Designing a nanobody against a DUF4440 domain protein

The target is a DUF4440 domain-containing protein from Actinomycetes, and the sequence used here may be just one domain of it.

Target sequence: MDEAMAAERALLSPRVRTSPELSRELLDPGFVEVGQSGRRWDRESMLTELPSMTPTAPIEALDMRGELIAPGVVHLTYTTGSGGARALRGSLWRRDDHGKWRLYYHQGTPAPLSTSTDTGSPPSRESRLR

Starting nanobody (VHH) sequence: QVQLVESGGGLVQPGRSLRLSCAASGYTLSNKYVAWYRQAPGKQRELVASILGGSIIYYADSVKGRFTISRDNGKNTVYLQMNSLKPEDTAVYYCNVPEGDYWGQGTQVTVSS

Predicted structure:
């Protein structure tokens, strides 16, 4: 569990997100994300777009909680903040056949608070991955 | 203040071994992504190996089977064991922590007969 949480945080870092070799090591071959815009991503499309989607400012991860919901399967929830925008995040990490943790599913949702994300602000690039 | 210090570089003959160390101060490396990069003169810096936790390990094709990355959390240190060294491995080797984008100053490895 601690390794999956550390790997989730690593995907928030600009160095990892702009390094396909590092990012690929964290993504399951069957990876799917549904971004807060409603767009669906798979592993290859995410690796292609991730470098161009990375902001210069660090992404803050808040209230990250993890639960082992099955052998080798961790469910993570947390909130991200970047540039004033907030998103609610869920991730499923699973061990592959070699025992390596891989991100299998990620979903981001714009924060439901009464603030700026619903006033025409575009989703941040971090929000698409998380 | 975060500091990464590489050591263990040197001049060796082809086929020999070296072990590089990356020691951190002001930052805990356990459960962090740590990577080794290298840069030969006139070439782009390239990823050689990386480690996250105990299970997420990557090697570039050019070093797979010859290099081994490992960590000792008690010493807050990451290692790169380099076996069967070739002249093509000649470079400055850098330790990097992607989270925070911290870099060491590098250690020179020269493989020459």
């Amino acid at each position: 569990m601690d390794e999956a949480m550390a790997a989730e945080r690593a995907l928030l870092s600009p160095r990892v997100r702009t390094s396909p070799e590092l990012s690929r090591e964290l993504l399951d071959p069957g990876f799917v994300e549904v971004g807060q815009s409603g767009r669906r991503w798979d592993r290859e499309s995410m690796l292609t777009e991730l470098p161009s989607m990375t902001p210069t400012a660090p992404i803050e991860a808040l209230d990250m909680r993890g639960e082992l919901i099955a052998p080798g399967v961790v469910h993570l929830t947390y909130t991200t903040g970047s540039g004033g925008a907030r998103a609610l995040r869920g991730s499923l990490w699973r061990r592959d056949d070699h025992g390596k943790w891989r991100l299998y599913y990620h979903q981001g949702t714009p924060a439901p608070l009464s603030t700026s994300t619903d006033t025409g602000s575009p989703p941040s690039r971090e929000s698409r991955l998380r | 203040q975060v500091q990464l210090v590489e050591s263990g570089g040197g001049l060796v003959q082809p086929g020999r071994s070296l072990r590089l160390s990356c020691a951190a101060s002001g930052y805990t490396l356990s459960n962090k992504y740590v990577a080794w990069y290298r840069q030969a003169p006139g070439k782009q810096r390239e990823l050689v190996a990386s480690i996250l936790g105990g299970s997420i390990i990557y090697y570039a094709d050019s070093v797979k089977g010859r290099f081994t990355i490992s960590r000792d959390n008690g010493k807050n240190t990451v290692y790169l064991q380099m076996n069967s060294l070739k002249p093509e491995d000649t470079a400055v080797y850098y330790c990097n922590v992607p989270e925070g984008d911290y870099w060491g100053q590098g250690t020179q490895v020269t493989v020459s007969s």

The site is mostly helical. It combines the target's nonpolar Ala6, Ala7, Ala10, Val16, Leu22 and Leu26 with acidic Glu3, Glu21 and Glu25 and basic Arg15. A target loop adds Ser13, and a strand adds Gly99, Lys100 and Trp101.

Numbering is sequential along each chain and follows no antibody scheme. Residues belong to the binder unless identified as the target's. All structures and changes in binding come from computation, and none was measured. Each variant is made from the running best, initially the starting design, and compared with it.

1. Swapping Ile57 to Thr in CDR2 is predicted to impair binding severely. Both residues hydrogen-bond to target Lys100 through their backbone, so the contacts do not explain the loss.

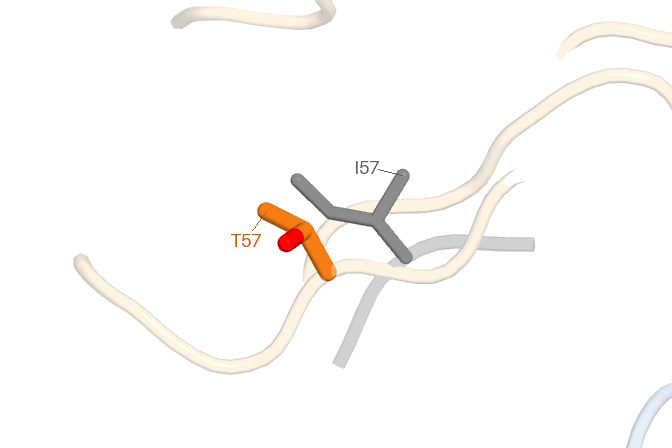
Ile57 to Thr, with no target residue near enough to draw; close-ups show the old side chain in gray, the new one in orange and target residues in blue. Only one of the repeated predictions is pictured each time, with dashes for its possible hydrogen bonds; the text follows the consensus of the predictions, so the two can differ.

2. With Leu52 to Met in CDR2 and Asp101 to Tyr in CDR3, predicted binding is much weaker. Leu52 rests against target Ala7, and Asp101 forms a salt bridge with target Arg15. The variant cannot be placed reliably on the target. Losing the charge pair is a plausible cause, but the two swaps are not separated.

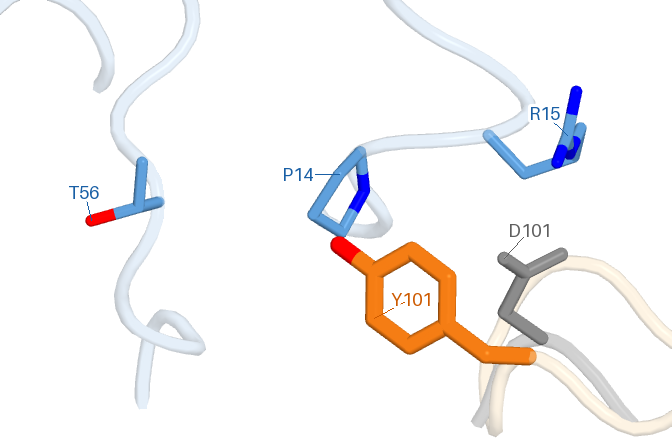
Asp101 to Tyr, overlaid on the earlier design's pose, with target Pro14, Arg15 and Thr56.

3. Pro98 to Tyr in CDR3 scores far below the running best. The compact proline lies against target Arg15 and Val16, whereas the tyrosine variant has no dependable bound model. A large aromatic ring may not fit this space.

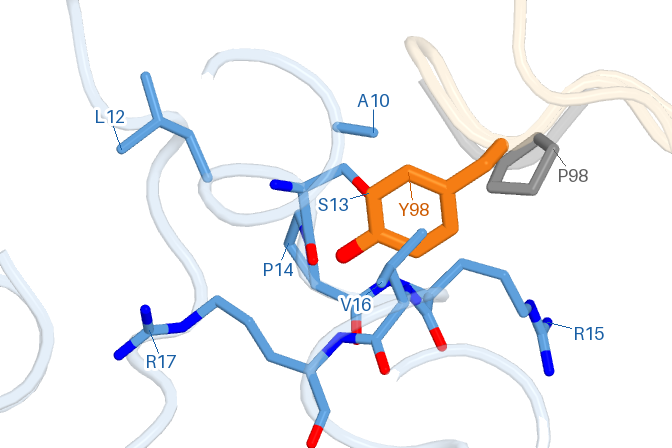
Pro98 to Tyr, overlaid on the earlier pose, near target Ser13, Arg15 and Val16.

4. Together, Tyr33 to Arg in CDR1 and Ile56 to Arg in CDR2 are predicted to be strongly deleterious. Tyr33 covers target Val16, Leu22 and Leu26 and hydrogen-bonds to the backbone of target Leu22, while Ile56 also meets target Leu26. Where the arginines would sit is uncertain. Charged groups probably suit this nonpolar patch poorly, though either swap could be responsible.

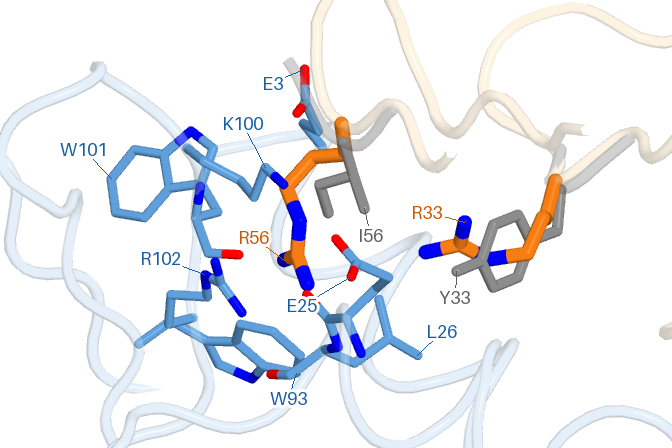
Tyr33 to Arg and Ile56 to Arg, overlaid on the earlier pose, near target Glu25, Leu26 and Lys100.

5. Asn31 to Asp in CDR1 with Ser55 to Asp in CDR2 greatly reduces predicted binding. Asn31 only grazes target Asp2 and Ala6, but Ser55 hydrogen-bonds to target Glu3 through both backbone and side chain. No reliable complex emerges. Each swap puts a negative charge near a target acid, so repulsion may contribute.

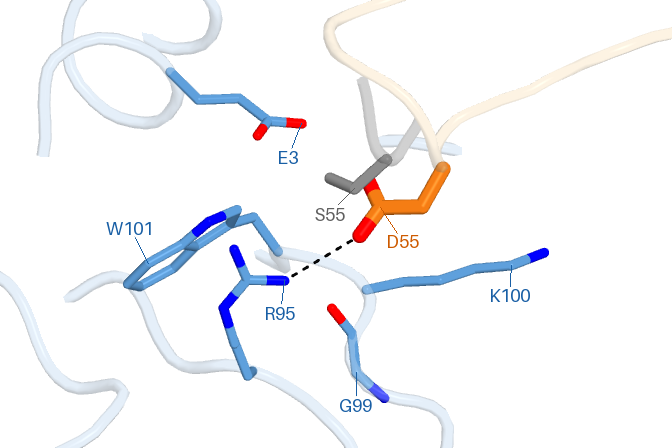
Ser55 to Asp, with target Glu3, Arg95, Lys100 and Trp101.

6. The variant carrying Ser55 to Glu and, in CDR3, Asn96 to Asp scores far below the running best. Asn96 has only marginal contact with target Arg15, and the new contacts are unresolved. Unlike the serine hydroxyl, a charged glutamate side chain cannot donate a hydrogen bond to target Glu3, which may account for part of the loss.

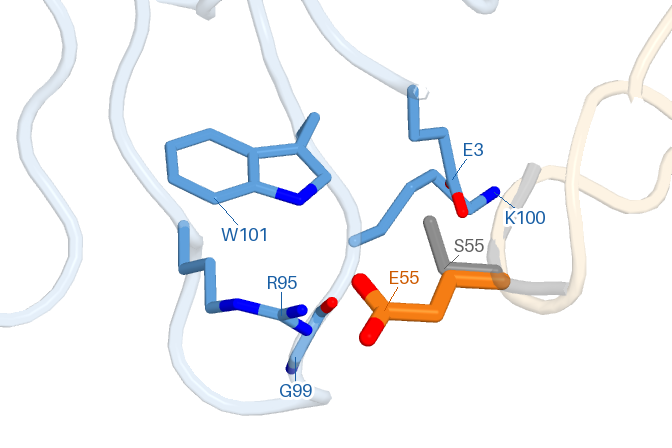
Ser55 to Glu, overlaid on the earlier pose, with target Glu3, Arg95 and Trp101.

7. Ile56 to Glu makes predicted binding much weaker. Isoleucine makes a nonpolar contact with target Leu26, and no trustworthy pose is found with glutamate. Charge is probably costly beside that leucine, a reading also consistent with the arginine in variant 4.

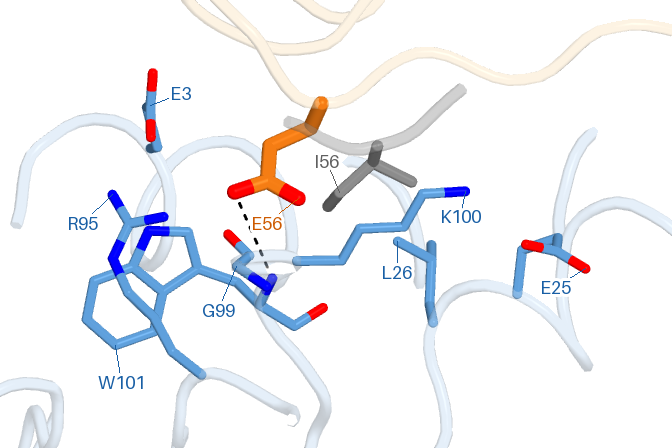
Ile56 to Glu, with target Glu3, Glu25, Leu26 and Lys100.

8. Combining Ser50 to Asn and Ser55 to Arg, both in CDR2, is predicted to impair binding greatly. Ser50 just brushes target Leu22, while Ser55 holds target Glu3. The variant's placement is uncertain, and this pair alone cannot show which swap matters.

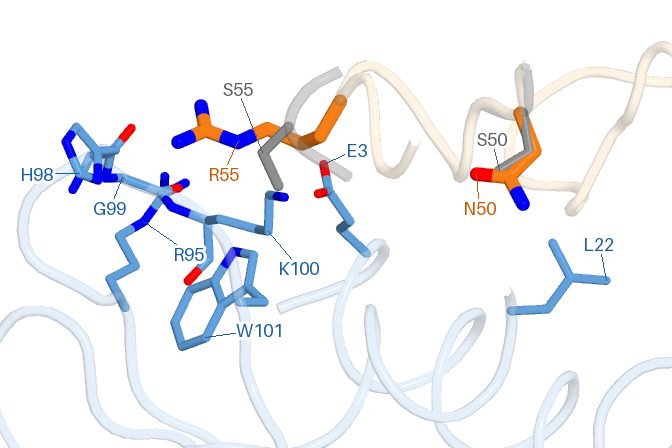
Ser50 to Asn and Ser55 to Arg, overlaid on the earlier pose, with target Glu3, Leu22 and Lys100.

9. Ser55 to Arg on its own is predicted to be strongly deleterious. It again leaves no convincing pose, so it could account for the previous result. Arginine might seem a natural partner for target Glu3, but the position appears to need a small hydrogen-bond donor more than an opposite charge.

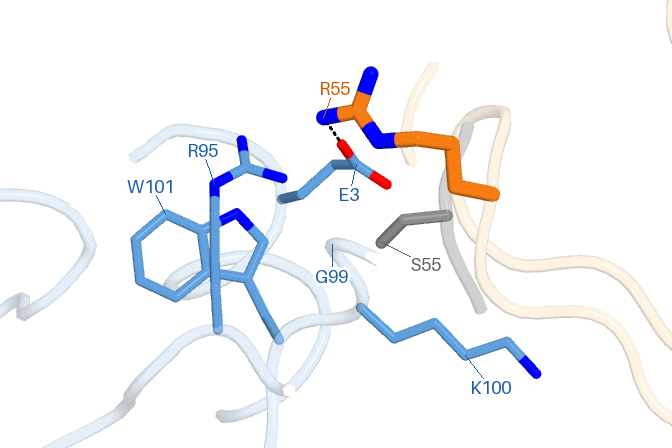
Ser55 to Arg, with target Glu3, Arg95, Gly99 and Lys100.

10. With Ser55 to Val and Tyr58 to Trp in CDR2, predicted binding is sharply reduced. Valine lacks the hydroxyl that bonds to target Glu3, and tryptophan enlarges a ring lying against target Glu21 and Glu25. Either could disturb the fit, and the modelled complex is too uncertain to say how.

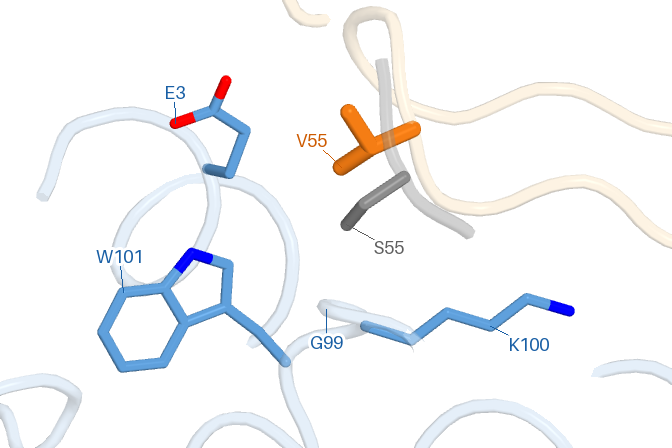
Ser55 to Val, with target Glu3, Gly99, Lys100 and Trp101.

11. Tyr58 to Asn, paired with Glu99 to His in CDR3, scores far below the running best. Glu99 makes only glancing contact with target Ser13, whereas Tyr58 spans target Glu21 and Glu25. Losing that broad ring may matter, but the swaps are untested singly and their new contacts are unknown.

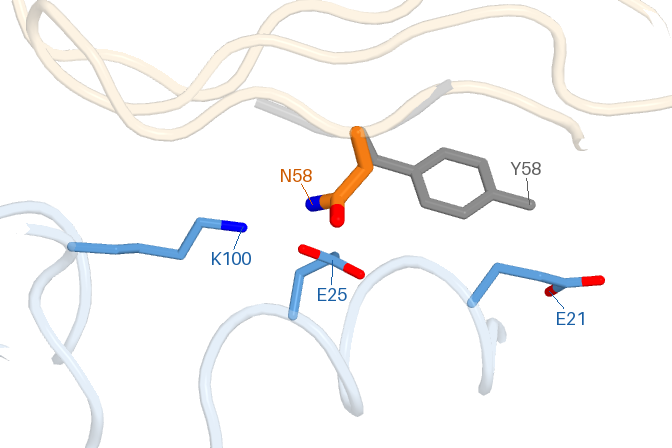
Tyr58 to Asn, overlaid on the earlier pose, with target Glu21, Glu25 and Lys100.

12. Asp101 to Trp is predicted to impair binding severely. Tryptophan cannot keep the salt bridge to target Arg15, and the variant has no well-defined pose. Aromatic rings can stack on arginine, yet this result and variant 2 suggest that a small acid is the better partner here.

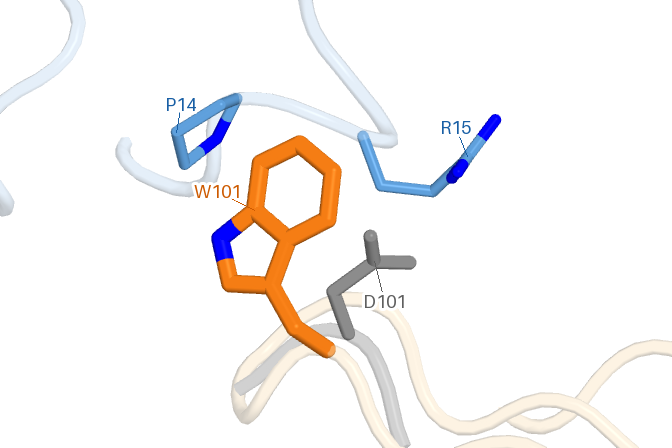
Asp101 to Trp, overlaid on the earlier pose, with target Pro14 and Arg15.

13. Val34 to Ile in CDR1 with Pro98 to Val is predicted to improve binding, and both swaps enter the running best. Val98 keeps the contacts with target Arg15 and Val16 and also reaches target Leu22. Elsewhere, Asn31 settles against target Ala6, and Tyr37 and Asn96 gain hydrogen bonds to target Arg15. A small branched side chain may fill a space that tyrosine overfills. Position 34 has no steady target contact before or after, but it could contribute indirectly, so the credit belongs to the pair.

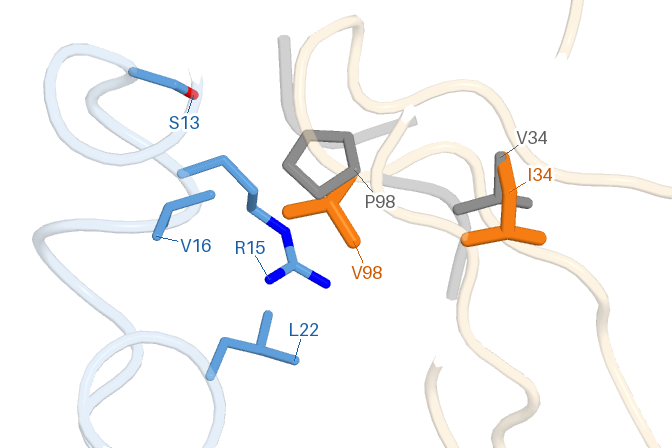
Pro98 to Val and Val34 to Ile, with target Ser13, Arg15, Val16 and Leu22.

14. With Lys32 to Tyr in CDR1, predicted binding is stronger, and this variant becomes the running best. Neither residue touches the target consistently. Tyr58 gains contact with target Glu21, while the contacts just acquired by Asn31, Tyr37 and Asn96 disappear. These shifts do not readily explain the gain, which might come from an effect on the shape of the loop.

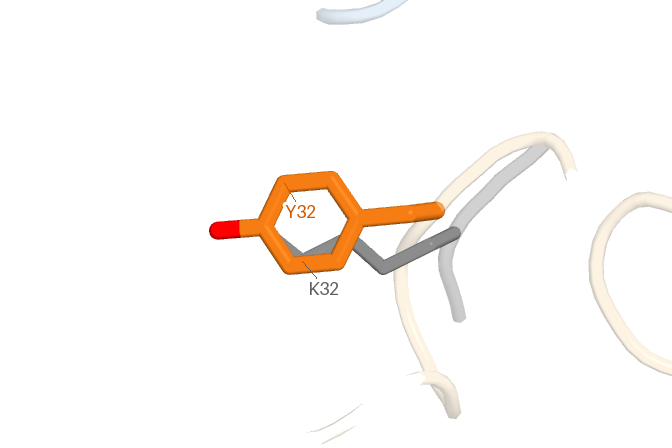
Lys32 to Tyr, with no target residue near enough to draw.

15. Leu52 to Ile together with Ile57 to Trp scores far below the running best. Leu52 now contacts target Ala6 and Ala7, and the Ile57 backbone bonds to target Lys100. The variant yields no reliable arrangement. Altered branching at 52 or added bulk at 57 could upset the fit of CDR2.

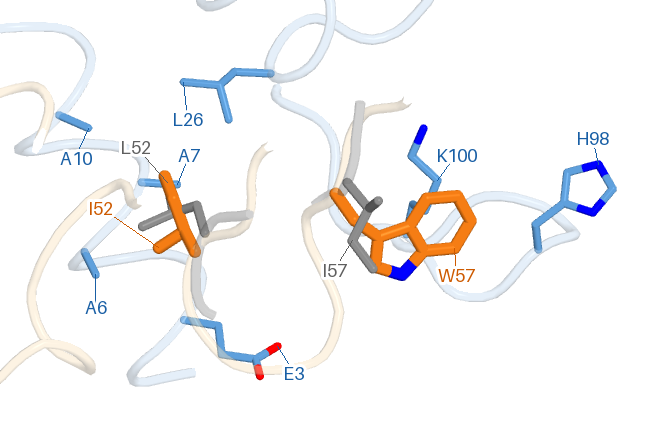
Leu52 to Ile and Ile57 to Trp, with target Ala6, Ala7, Leu26 and Lys100.

16. Ser55 to Asn reduces predicted binding. In the running best, Ser55 makes two hydrogen bonds to target Glu3 and one to the backbone of target Trp101. Asparagine instead bonds to the backbone of target Gly99 and leans on target Gly99 and Lys100. Asn96 regains its bond to target Arg15, but Leu52 loses target Ala6 and Val98 loses target Val16. The new contacts apparently do not make up for the network that the shorter serine supports.

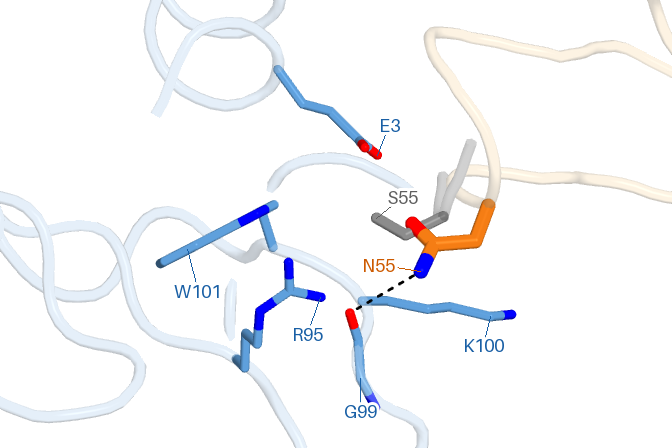
Ser55 to Asn, with target Glu3, Gly99, Lys100 and Trp101.

17. The combination of Ser55 to Gly and Ile57 to Thr is predicted to be strongly deleterious. Glycine removes the hydroxyl that engages target Glu3, and no new contacts can be assigned with confidence. The threonine swap was already very costly alone in variant 1, so glycine's share is unknown.

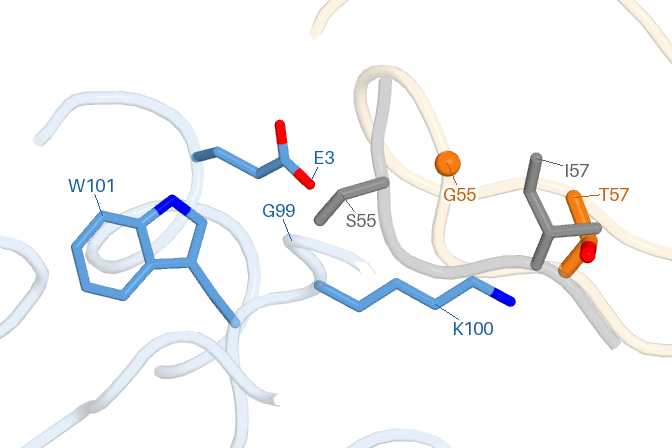
Ser55 to Gly and Ile57 to Thr, with target Glu3, Gly99, Lys100 and Trp101.

18. For Leu52 to Phe, predicted binding is weaker. The ring keeps leucine's contacts with target Ala6 and Ala7 and adds target Ala10 and Leu26. Asn31 also gains contact with target Ala6, and Asn96 bonds to target Arg15. However, Gly54 and Ser55 lose their hydrogen bonds to target Glu3. The extra packing seems to come at the expense of more valuable polar contacts.

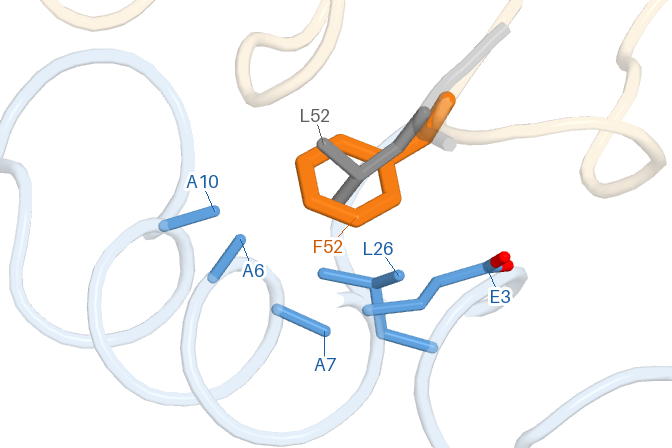
Leu52 to Phe, with target Glu3, Ala6, Ala7, Ala10 and Leu26.

The overall best is variant 14, which carries Lys32 to Tyr, Val34 to Ile and Pro98 to Val. Its predicted binding is stronger than that of the starting design, and its interface is modelled with moderate confidence.

Final sequence: QVQLVESGGGLVQPGRSLRLSCAASGYTLSNYYIAWYRQAPGKQRELVASILGGSIIYYADSVKGRFTISRDNGKNTVYLQMNSLKPEDTAVYYCNVVEGDYWGQGTQVTVSS

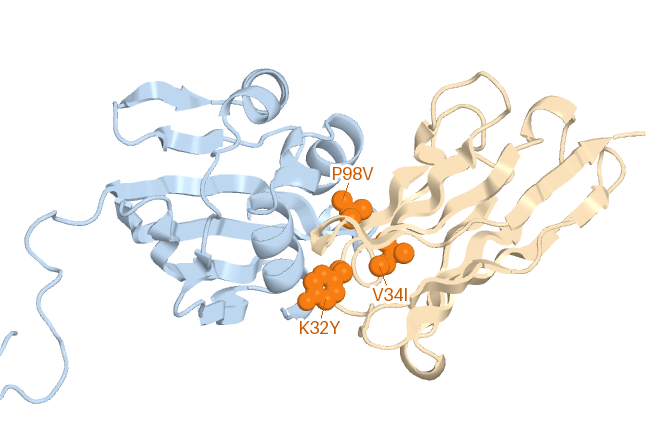
The whole final complex, with the target pale blue, the binder pale orange and the side chains that differ from the start as orange spheres.

Against this target, the predictions favor nonpolar packing flanked by well-placed polar contacts. Tyr33, Leu47, Ile56 and Val98 cover the target's Val16, Leu22 and Leu26 patch, Leu52 meets target Ala6 and Ala7, and the Tyr58 ring lies along target Glu21 and Glu25. On one flank, the Gly54 backbone and the small, hydroxyl-bearing Ser55 hold target Glu3. On the other, acidic Asp101 pairs with target Arg15. The predictions also favor Tyr32 and Ile57, for reasons the contacts leave open, and Ile34 and Val98 as a pair.

They argue against charge at 56, large aromatic rings at 98 or 101, and every replacement tried for Ser55, although only arginine and asparagine were tested alone there. Extra bulk at 52 is disfavored too, probably because the added contact costs the hydrogen bonds to target Glu3.